# Mutating a minibinder against an Rrf2 family regulator

The target is an Rrf2 family transcriptional regulator from Enterobacteriaceae.

Target sequence: MMKDNSGSQRASVAVMVMIKFVKQYTGKPISLRQLSKETVSLSYLEQIFRYLRESSLVKATRGPGGGYIPTKENYSVGDIVRAMKCSGLYTQHVILAALDNISLTSLQEDTNYQLSAIE

Starting minibinder sequence: SSESEKAEKLYKQVKNLVDAFEEFLEAQGIEDEEFEEIEKEFEEGGLSKEELIKILFRLIMVMIKIIAQ

Computed backbone of the complex, before any changes:
Amino acid sequence: MMKDNSGSQRASVAVMVMIKFVKQYTGKPISLRQLSKETVSLSYLEQIFRYLRESSLVKATRGPGGGYIPTKENYSVGDIVRAMKCSGLYTQHVILAALDNISLTSLQEDTNYQLSAIE
Amino acid sequence: SSESEKAEKLYKQVKNLVDAFEEFLEAQGIEDEEFEEIEKEFEEGGLSKEELIKILFRLIMVMIKIIAQ
Repeated sequence: MMKDNSGSQRASVAVMVMIKFVKQYTGKPISLRQLSKETVSLSYLEQIFRYLRESSLVKATRGPGGGYIPTKENYSVGDIVRAMKCSGLYTQHVILAALDNISLTSLQEDTNYQLSAIE
Repeated sequence: SSESEKAEKLYKQVKNLVDAFEEFLEAQGIEDEEFEEIEKEFEEGGLSKEELIKILFRLIMVMIKIIAQ
């Protein structure tokens, strides 16, 4: 079964979502409903976070006050892109290695670059 | 200042990505108009930290577009 091309959009959105996620994190779990207020729809976040959880980049917590917490102190763009399991994201080690050198922390310094640019 | 040092670090990060992606595209025989615009803007210089972050985002999006083909 051929994979669709939506994986590149998912990876792009996931990078921007994770920038917001790590910026909002204060030590308490963040619900996807809370995160959707500043990012994308809840259903799309559920898809993204399923991939992130399956790659162990985030951990789900259950119960009242539940949500997601990060599993690493620092993420690279490469971490996020690989987790999205994009069709055609093949062994372009040079480019993925380059993305591994970009920390989400470097991108957090100006939060005004917006997810609106995705449209 | 501390902000100047952060901007210089970001500049180097963007430069390394532009150079690496340029080499990749040349090796593959790929031309991408958006990357050429990004490269031109970056090479003109004089970019603020905010402008560098915007360029970095655009560059990341183009890189993802091409490697996910």

All structures and outcomes here are computed predictions, and none has been checked by experiment.

Round 1. For the Lys49Arg variant, predicted binding stays about the same. Lys49, in the binder's third helix, forms a salt bridge with target Glu109. Arginine keeps the positive charge but hydrogen-bonds to that residue's backbone instead, while binder Met61 loses contact with target Met16. The exchange brings no evident gain, so the starting sequence remains the working design, the one on which the next mutation is made.

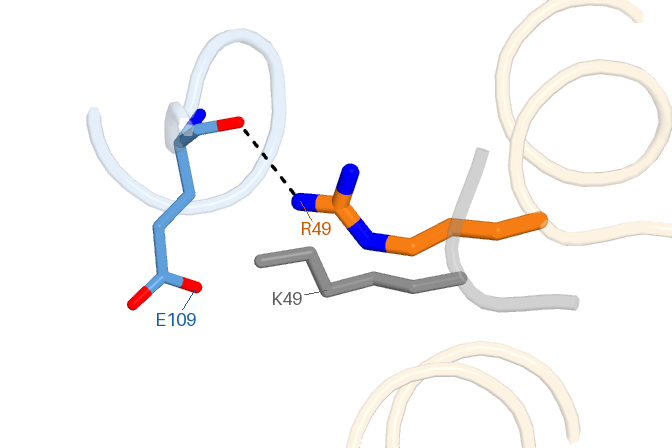
Lys49Arg is shown with target Glu109, with the old side chain in gray, the new one in orange and the target residue in blue. These views use one predicted model apiece and draw its polar contacts as dashes; the description keeps to bonds found in a majority of the models.

Round 2. Introduce Lys65Ser and the models predict no real shift in binding. This third-helix position only grazes target Ser8, whether it holds a long, charged lysine or a small serine, which may explain the indifference. The salt bridge from binder Lys49 to target Glu109 also disappears without apparent cost. The mutation is not kept.

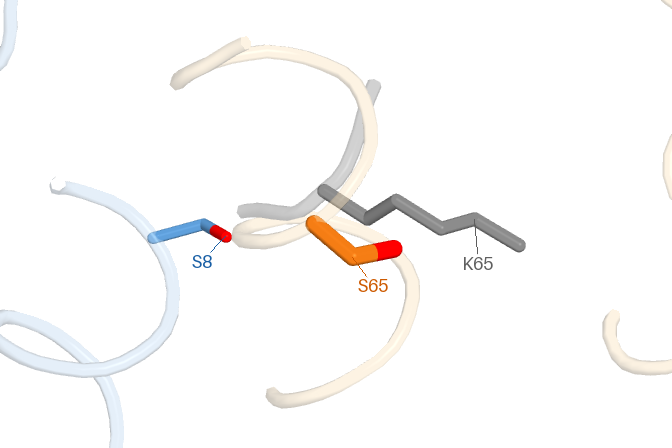
Lys65Ser is shown with target Ser8.

Round 3. Carrying Lys6Phe, the binder is expected to bind about as well as the working design. Lys6, in the first helix, also pairs its charge with target Glu109. Phenylalanine rests against that glutamate instead, and binder Ile53 joins it. A charged side chain is a poor partner for a nonpolar ring, so the new packing may do no more than replace the salt bridge. Lys6 stays.

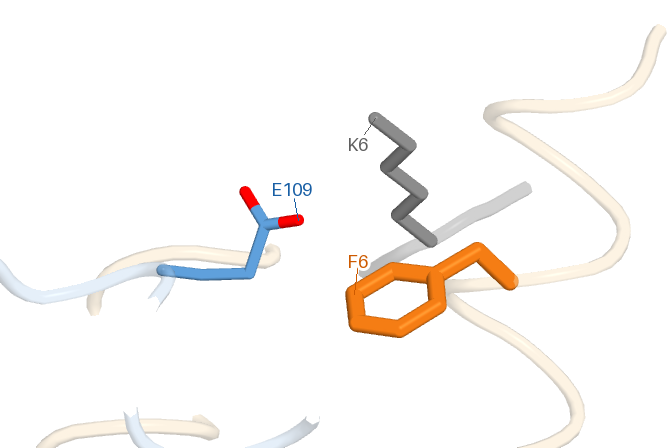
Lys6Phe is shown with target Glu109.

Round 4. For the Phe21Asp+Ile64Met variant, predicted binding deteriorates sharply. In the working design, first-helix Phe21 lies against target Ile95, and third-helix Ile64 fits among target Ser8, Ala11 and Val81. The variant cannot be placed reliably on the target, so its contacts are unknown. Putting a charged aspartate against a hydrophobic surface is a plausible cause, but the longer methionine could contribute too. Both mutations are dropped.

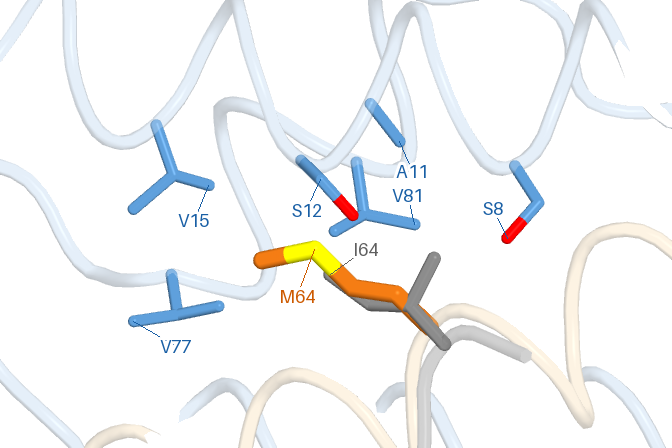
Ile64Met is shown with target residues including Ser8, Ala11 and Val81.

Round 5. Introduce Ile53Tyr+Met61Gln and what you get is essentially the same predicted binding. Both sites are in the third helix. Ile53 only brushes target Asp110, whereas tyrosine lies against target Glu109 and Asp110 and hydrogen-bonds to Glu109 and the Ser106 backbone. Met61 contacts target Ser12 and Met16, while glutamine meets target Ile118 instead. Elsewhere, binder Ile67 gains target Leu96, but binder Leu56 and Phe57 lose target Ile102 and Ile19, respectively. Polar gains may be offsetting hydrophobic losses, and neither mutation is kept.

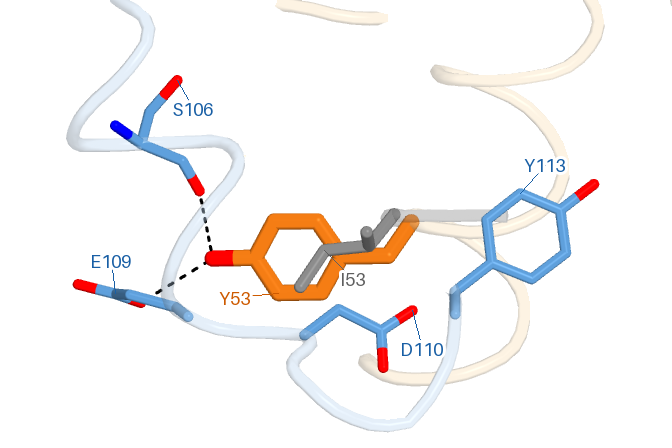
Ile53Tyr is shown with target Ser106, Glu109, Asp110 and Tyr113.

Round 6. Carrying Lys49Ile, the binder is about level with the working design in modelled binding. Isoleucine cannot form the salt bridge to target Glu109 and finds no lasting contact in its place. This suggests that the bridge contributes little, as is common when water competes for both charges. The working design stands.

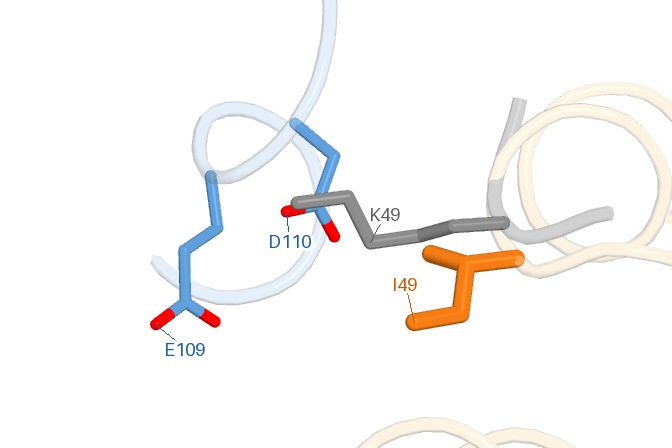
Lys49Ile is shown with target Glu109 and Asp110.

Round 7. For the Gln13Leu+Phe57Tyr variant, binding is predicted to persist almost unchanged. First-helix Gln13 hydrogen-bonds to target Ser106, while nonpolar leucine merely skims target Asn101 and Ile102. Third-helix Phe57 nestles among target Met16, Ile19, Leu107 and Tyr113, while the more polar tyrosine only lightly touches the first two. The contacts thin at both sites, so they do not explain the even result. The pair is set aside.

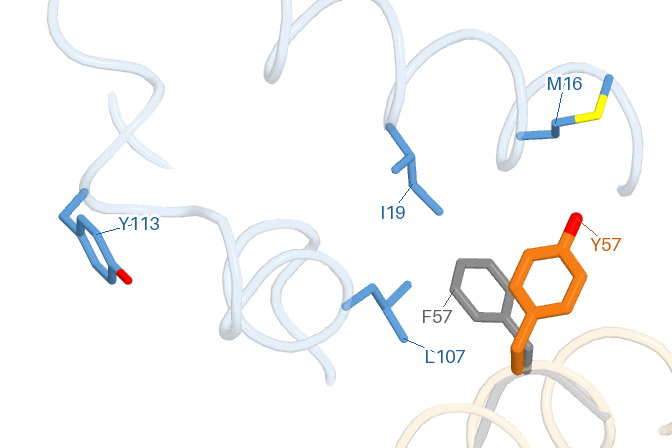
Phe57Tyr is shown with target Met16, Ile19, Leu107 and Tyr113.

Round 8. Introduce Ser48Thr+Lys49Val and computed binding hardly moves. Binder position 48 sits in a loop and has no persistent target contact with either side chain. Valine at 49 gives up the bridge to target Glu109, as isoleucine did, again suggesting that it is dispensable. Binder Met61 trades target Met16 for Val15, another hydrophobic partner. Neither mutation goes forward.

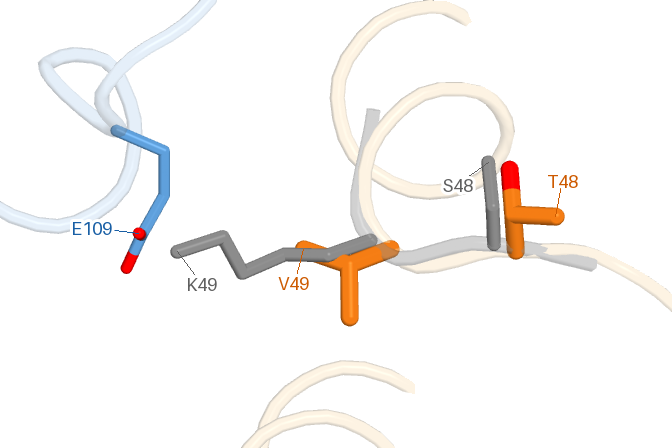
Ser48Thr+Lys49Val is shown with target Glu109.

Round 9. Carrying Phe57Glu, the binder is impaired in predicted binding relative to the working design. Glutamate still touches target Tyr113, but it gives up the ring's contacts with target Met16, Ile19 and Leu107 and lies against the negatively charged target Asp110. Binder Met61 also loses target Met16. Since tyrosine was tolerated here in round 7 despite looser packing, repulsion between like charges or the loss of the aromatic ring is the likelier explanation. Phe57 stays.

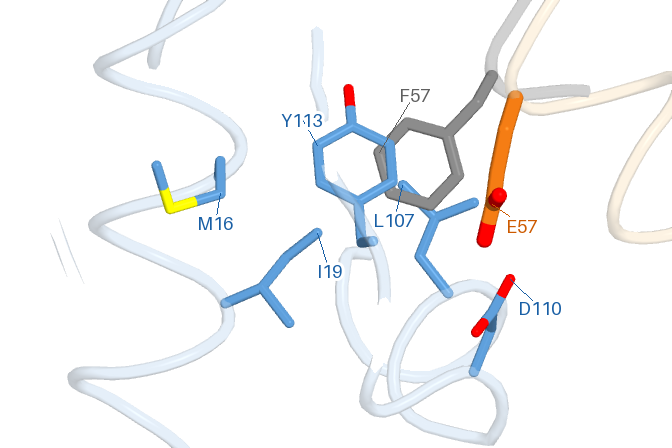
Phe57Glu is shown with target Met16, Ile19, Leu107, Asp110 and Tyr113.

Round 10. For the Lys49Asn variant, predicted binding is much as before. The short, neutral amide loses the bridge to target Glu109 and makes no stable contact. Charged, hydrophobic and polar replacements have now fared alike, so binder position 49 seems to matter little in this pose. Lysine is retained.

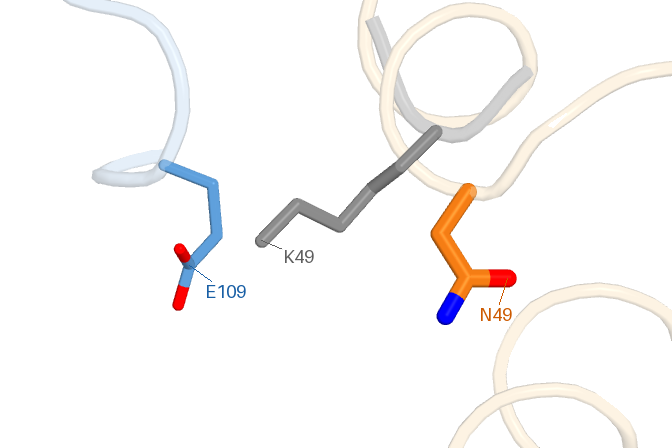
Lys49Asn is shown with target Glu109.

Round 11. Introduce Leu17Phe and what you get is a decline in predicted binding. First-helix Leu17 fits against target Ala98 and Ile102. Phenylalanine keeps the latter but leaves Ala98 for the polar target Asn101. The binder shifts, and its Lys49 bridge to target Glu109 breaks. Losing that bridge was harmless before, so the more probable cause is a ring too bulky for the space that leucine fills. Leu17 stays.

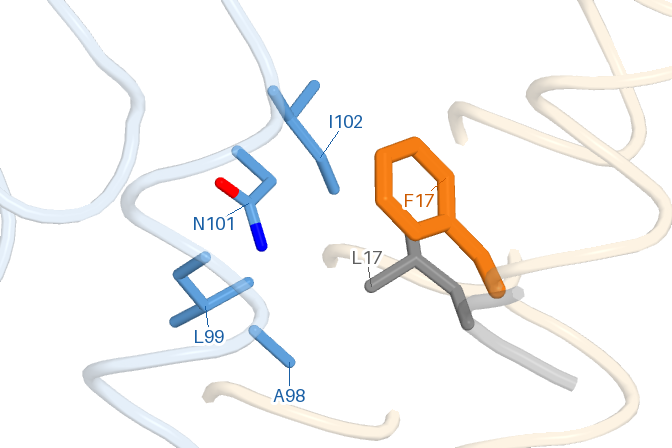
Leu17Phe is shown with target Ala98, Leu99, Asn101 and Ile102.

Round 12. Carrying Ile67Thr, the binder is greatly improved in predicted binding. Near the end of the third helix, Ile67 contacts target Leu89, Gln92 and Ile95. Threonine sits against target Gly88 and Leu89, and the binder settles into a different pose. Binder Leu10 gains target Leu107, binder Leu17 exchanges target Ile102 for Leu99, and binder Lys49 hydrogen-bonds to the backbone of target Ser106. Binder Phe57 and Ile60 release target Ile19 and Val77, respectively. A smaller, partly polar side chain may suit the accessible backbone at the target's loop glycine, and the benefit probably involves the whole rearrangement. This variant becomes the working design.

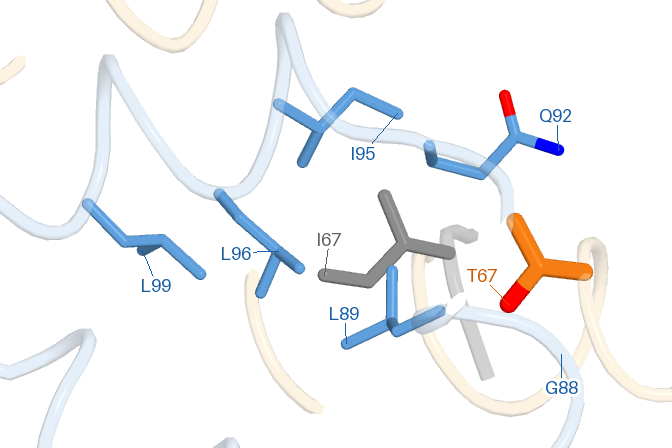
Ile67Thr is shown with target residues including Gly88, Leu89, Gln92 and Ile95.

Round 13. For the Phe21Met variant, modelled binding falls steeply. Methionine touches target Ile95 just as phenylalanine does. Binder Ile53 gains target Asp110 and Gln114, binder Phe57 also reaches Gln114, and binder Met61 loses target Ser12. These changes do not readily explain so large a drop. Perhaps a broad, rigid ring covers target Ile95 or braces the binder in a way that a flexible chain cannot. Phe21 is retained.

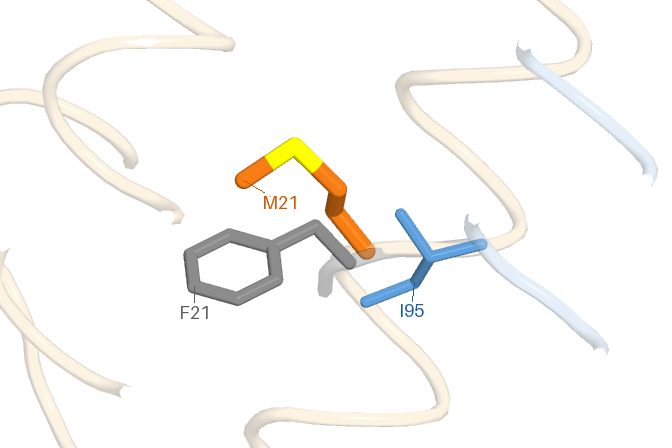
Phe21Met is shown with target Ile95.

Round 14. Introduce Gln13Asn and the prediction is an improvement in binding. In the current pose, binder Gln13 hydrogen-bonds to the backbone of target Asn101 and leans on both that residue and target Ile102. Asparagine, one methylene shorter, keeps the bond and the Asn101 packing but lets go of Ile102, while binder Met61 loses target Ser12. No new contact accounts for the gain, though a shorter amide may sacrifice less freedom in making the same bond. Asn13 joins Thr67 in the working design.

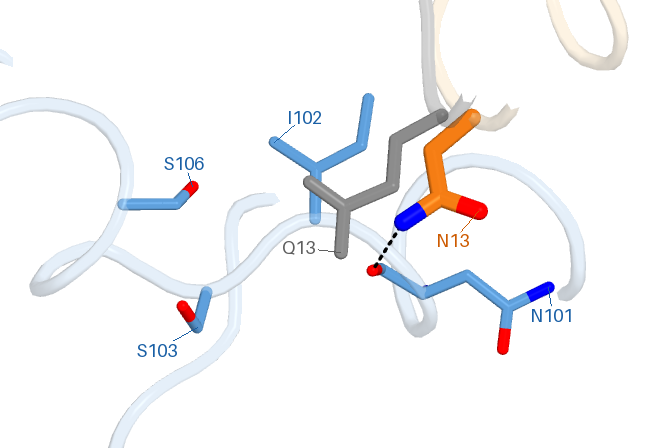
Gln13Asn is shown with target Asn101, Ile102, Ser103 and Ser106.

Round 15. Carrying Asn16His+Ile64Val, the binder is expected to bind better than the working design. First-helix Asn16 has no consistent target partner, whereas histidine lays its ring against target Ala98. In the third helix, the smaller valine keeps isoleucine's contacts with target Ser8 and Cys86 but loses Leu89, and binder Ile60 gains target Ala11. Added coverage on one helix, a closer fit on the other, or both could be responsible, since neither mutation is tested alone. Both are carried forward.

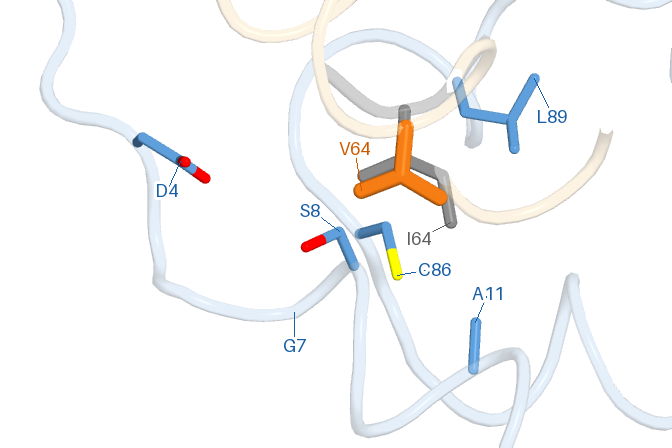
Ile64Val is shown with target residues including Ser8, Ala11, Cys86 and Leu89.

Round 16. For the Ala20Met+Thr67Arg variant, predicted binding deteriorates severely. First-helix Ala20 scarcely reaches target Val94 and Ala98, and methionine makes fuller contact with Val94. Binder Thr67 by now both sits against target Gly88 and Leu89 and hydrogen-bonds to the Leu89 backbone. The long, charged arginine loses this fit and only grazes target Ser87 and Gly88. That loss is a plausible cause, although the methionine cannot be ruled out. Both mutations are discarded.

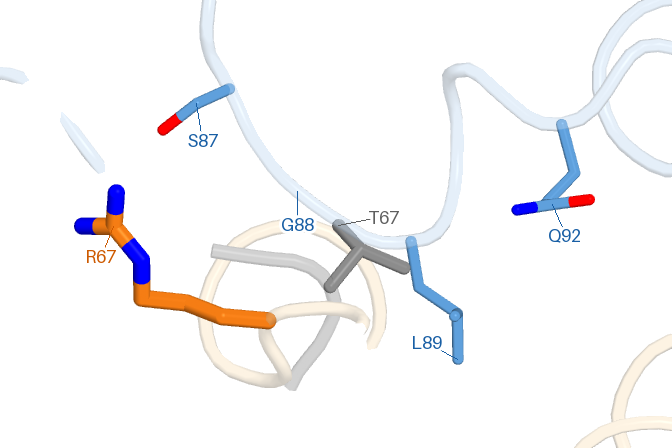
Thr67Arg is shown with target Ser87, Gly88, Leu89 and Gln92.

The best design overall is the one from round 15. It carries Gln13Asn+Asn16His+Ile64Val+Ile67Thr, has a confidently modelled interface, and is predicted to bind far better than the starting minibinder.

Final sequence: SSESEKAEKLYKNVKHLVDAFEEFLEAQGIEDEEFEEIEKEFEEGGLSKEELIKILFRLIMVMVKITAQ

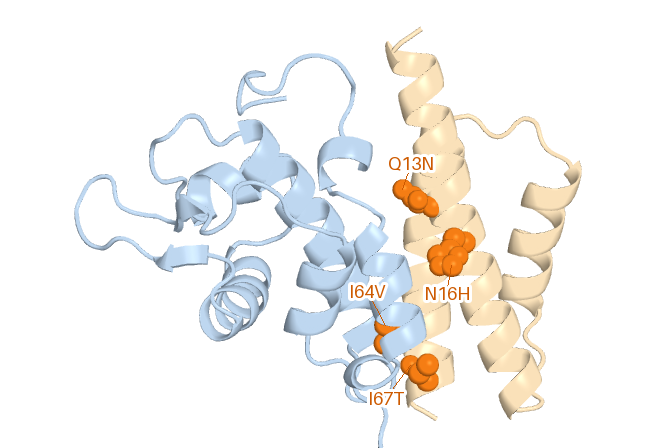
The whole final complex is shown with the target in pale blue, the binder in pale orange and the side chains that differ from the start as orange spheres.

Against this target, the predictions favor a hydrophobic face built from the binder's first and third helices. On the first, Phe21 and Phe24 cover target Ile95, Leu17 meets target Ala98 and Leu99, and Leu10 meets target Leu107. On the third, Leu56 lies against target Ile102 and Leu107, Phe57 against target Ser12, Val15 and Met16, Ile60 against target Ala11 and Ser12, and Met63 against target Ile95 and Leu99. Of these binder positions, those that were mutated point to leucine at 17, phenylalanine at 21 and an aromatic ring at 57.

Around that face, the predictions favor short polar side chains that can hydrogen-bond to the target's backbone: above all threonine at binder position 67, beside target Gly88 and Leu89, and then asparagine at 13, beside target Asn101. Binder His16 and Val64 are favored as a pair. Individual salt bridges to target Glu109 appear dispensable, at least in the starting pose. The changes to avoid in the binder, by these predictions, are a bulky ring at 17, methionine at 21, a negative charge at 57, and the combinations Phe21Asp+Ile64Met and Ala20Met+Thr67Arg.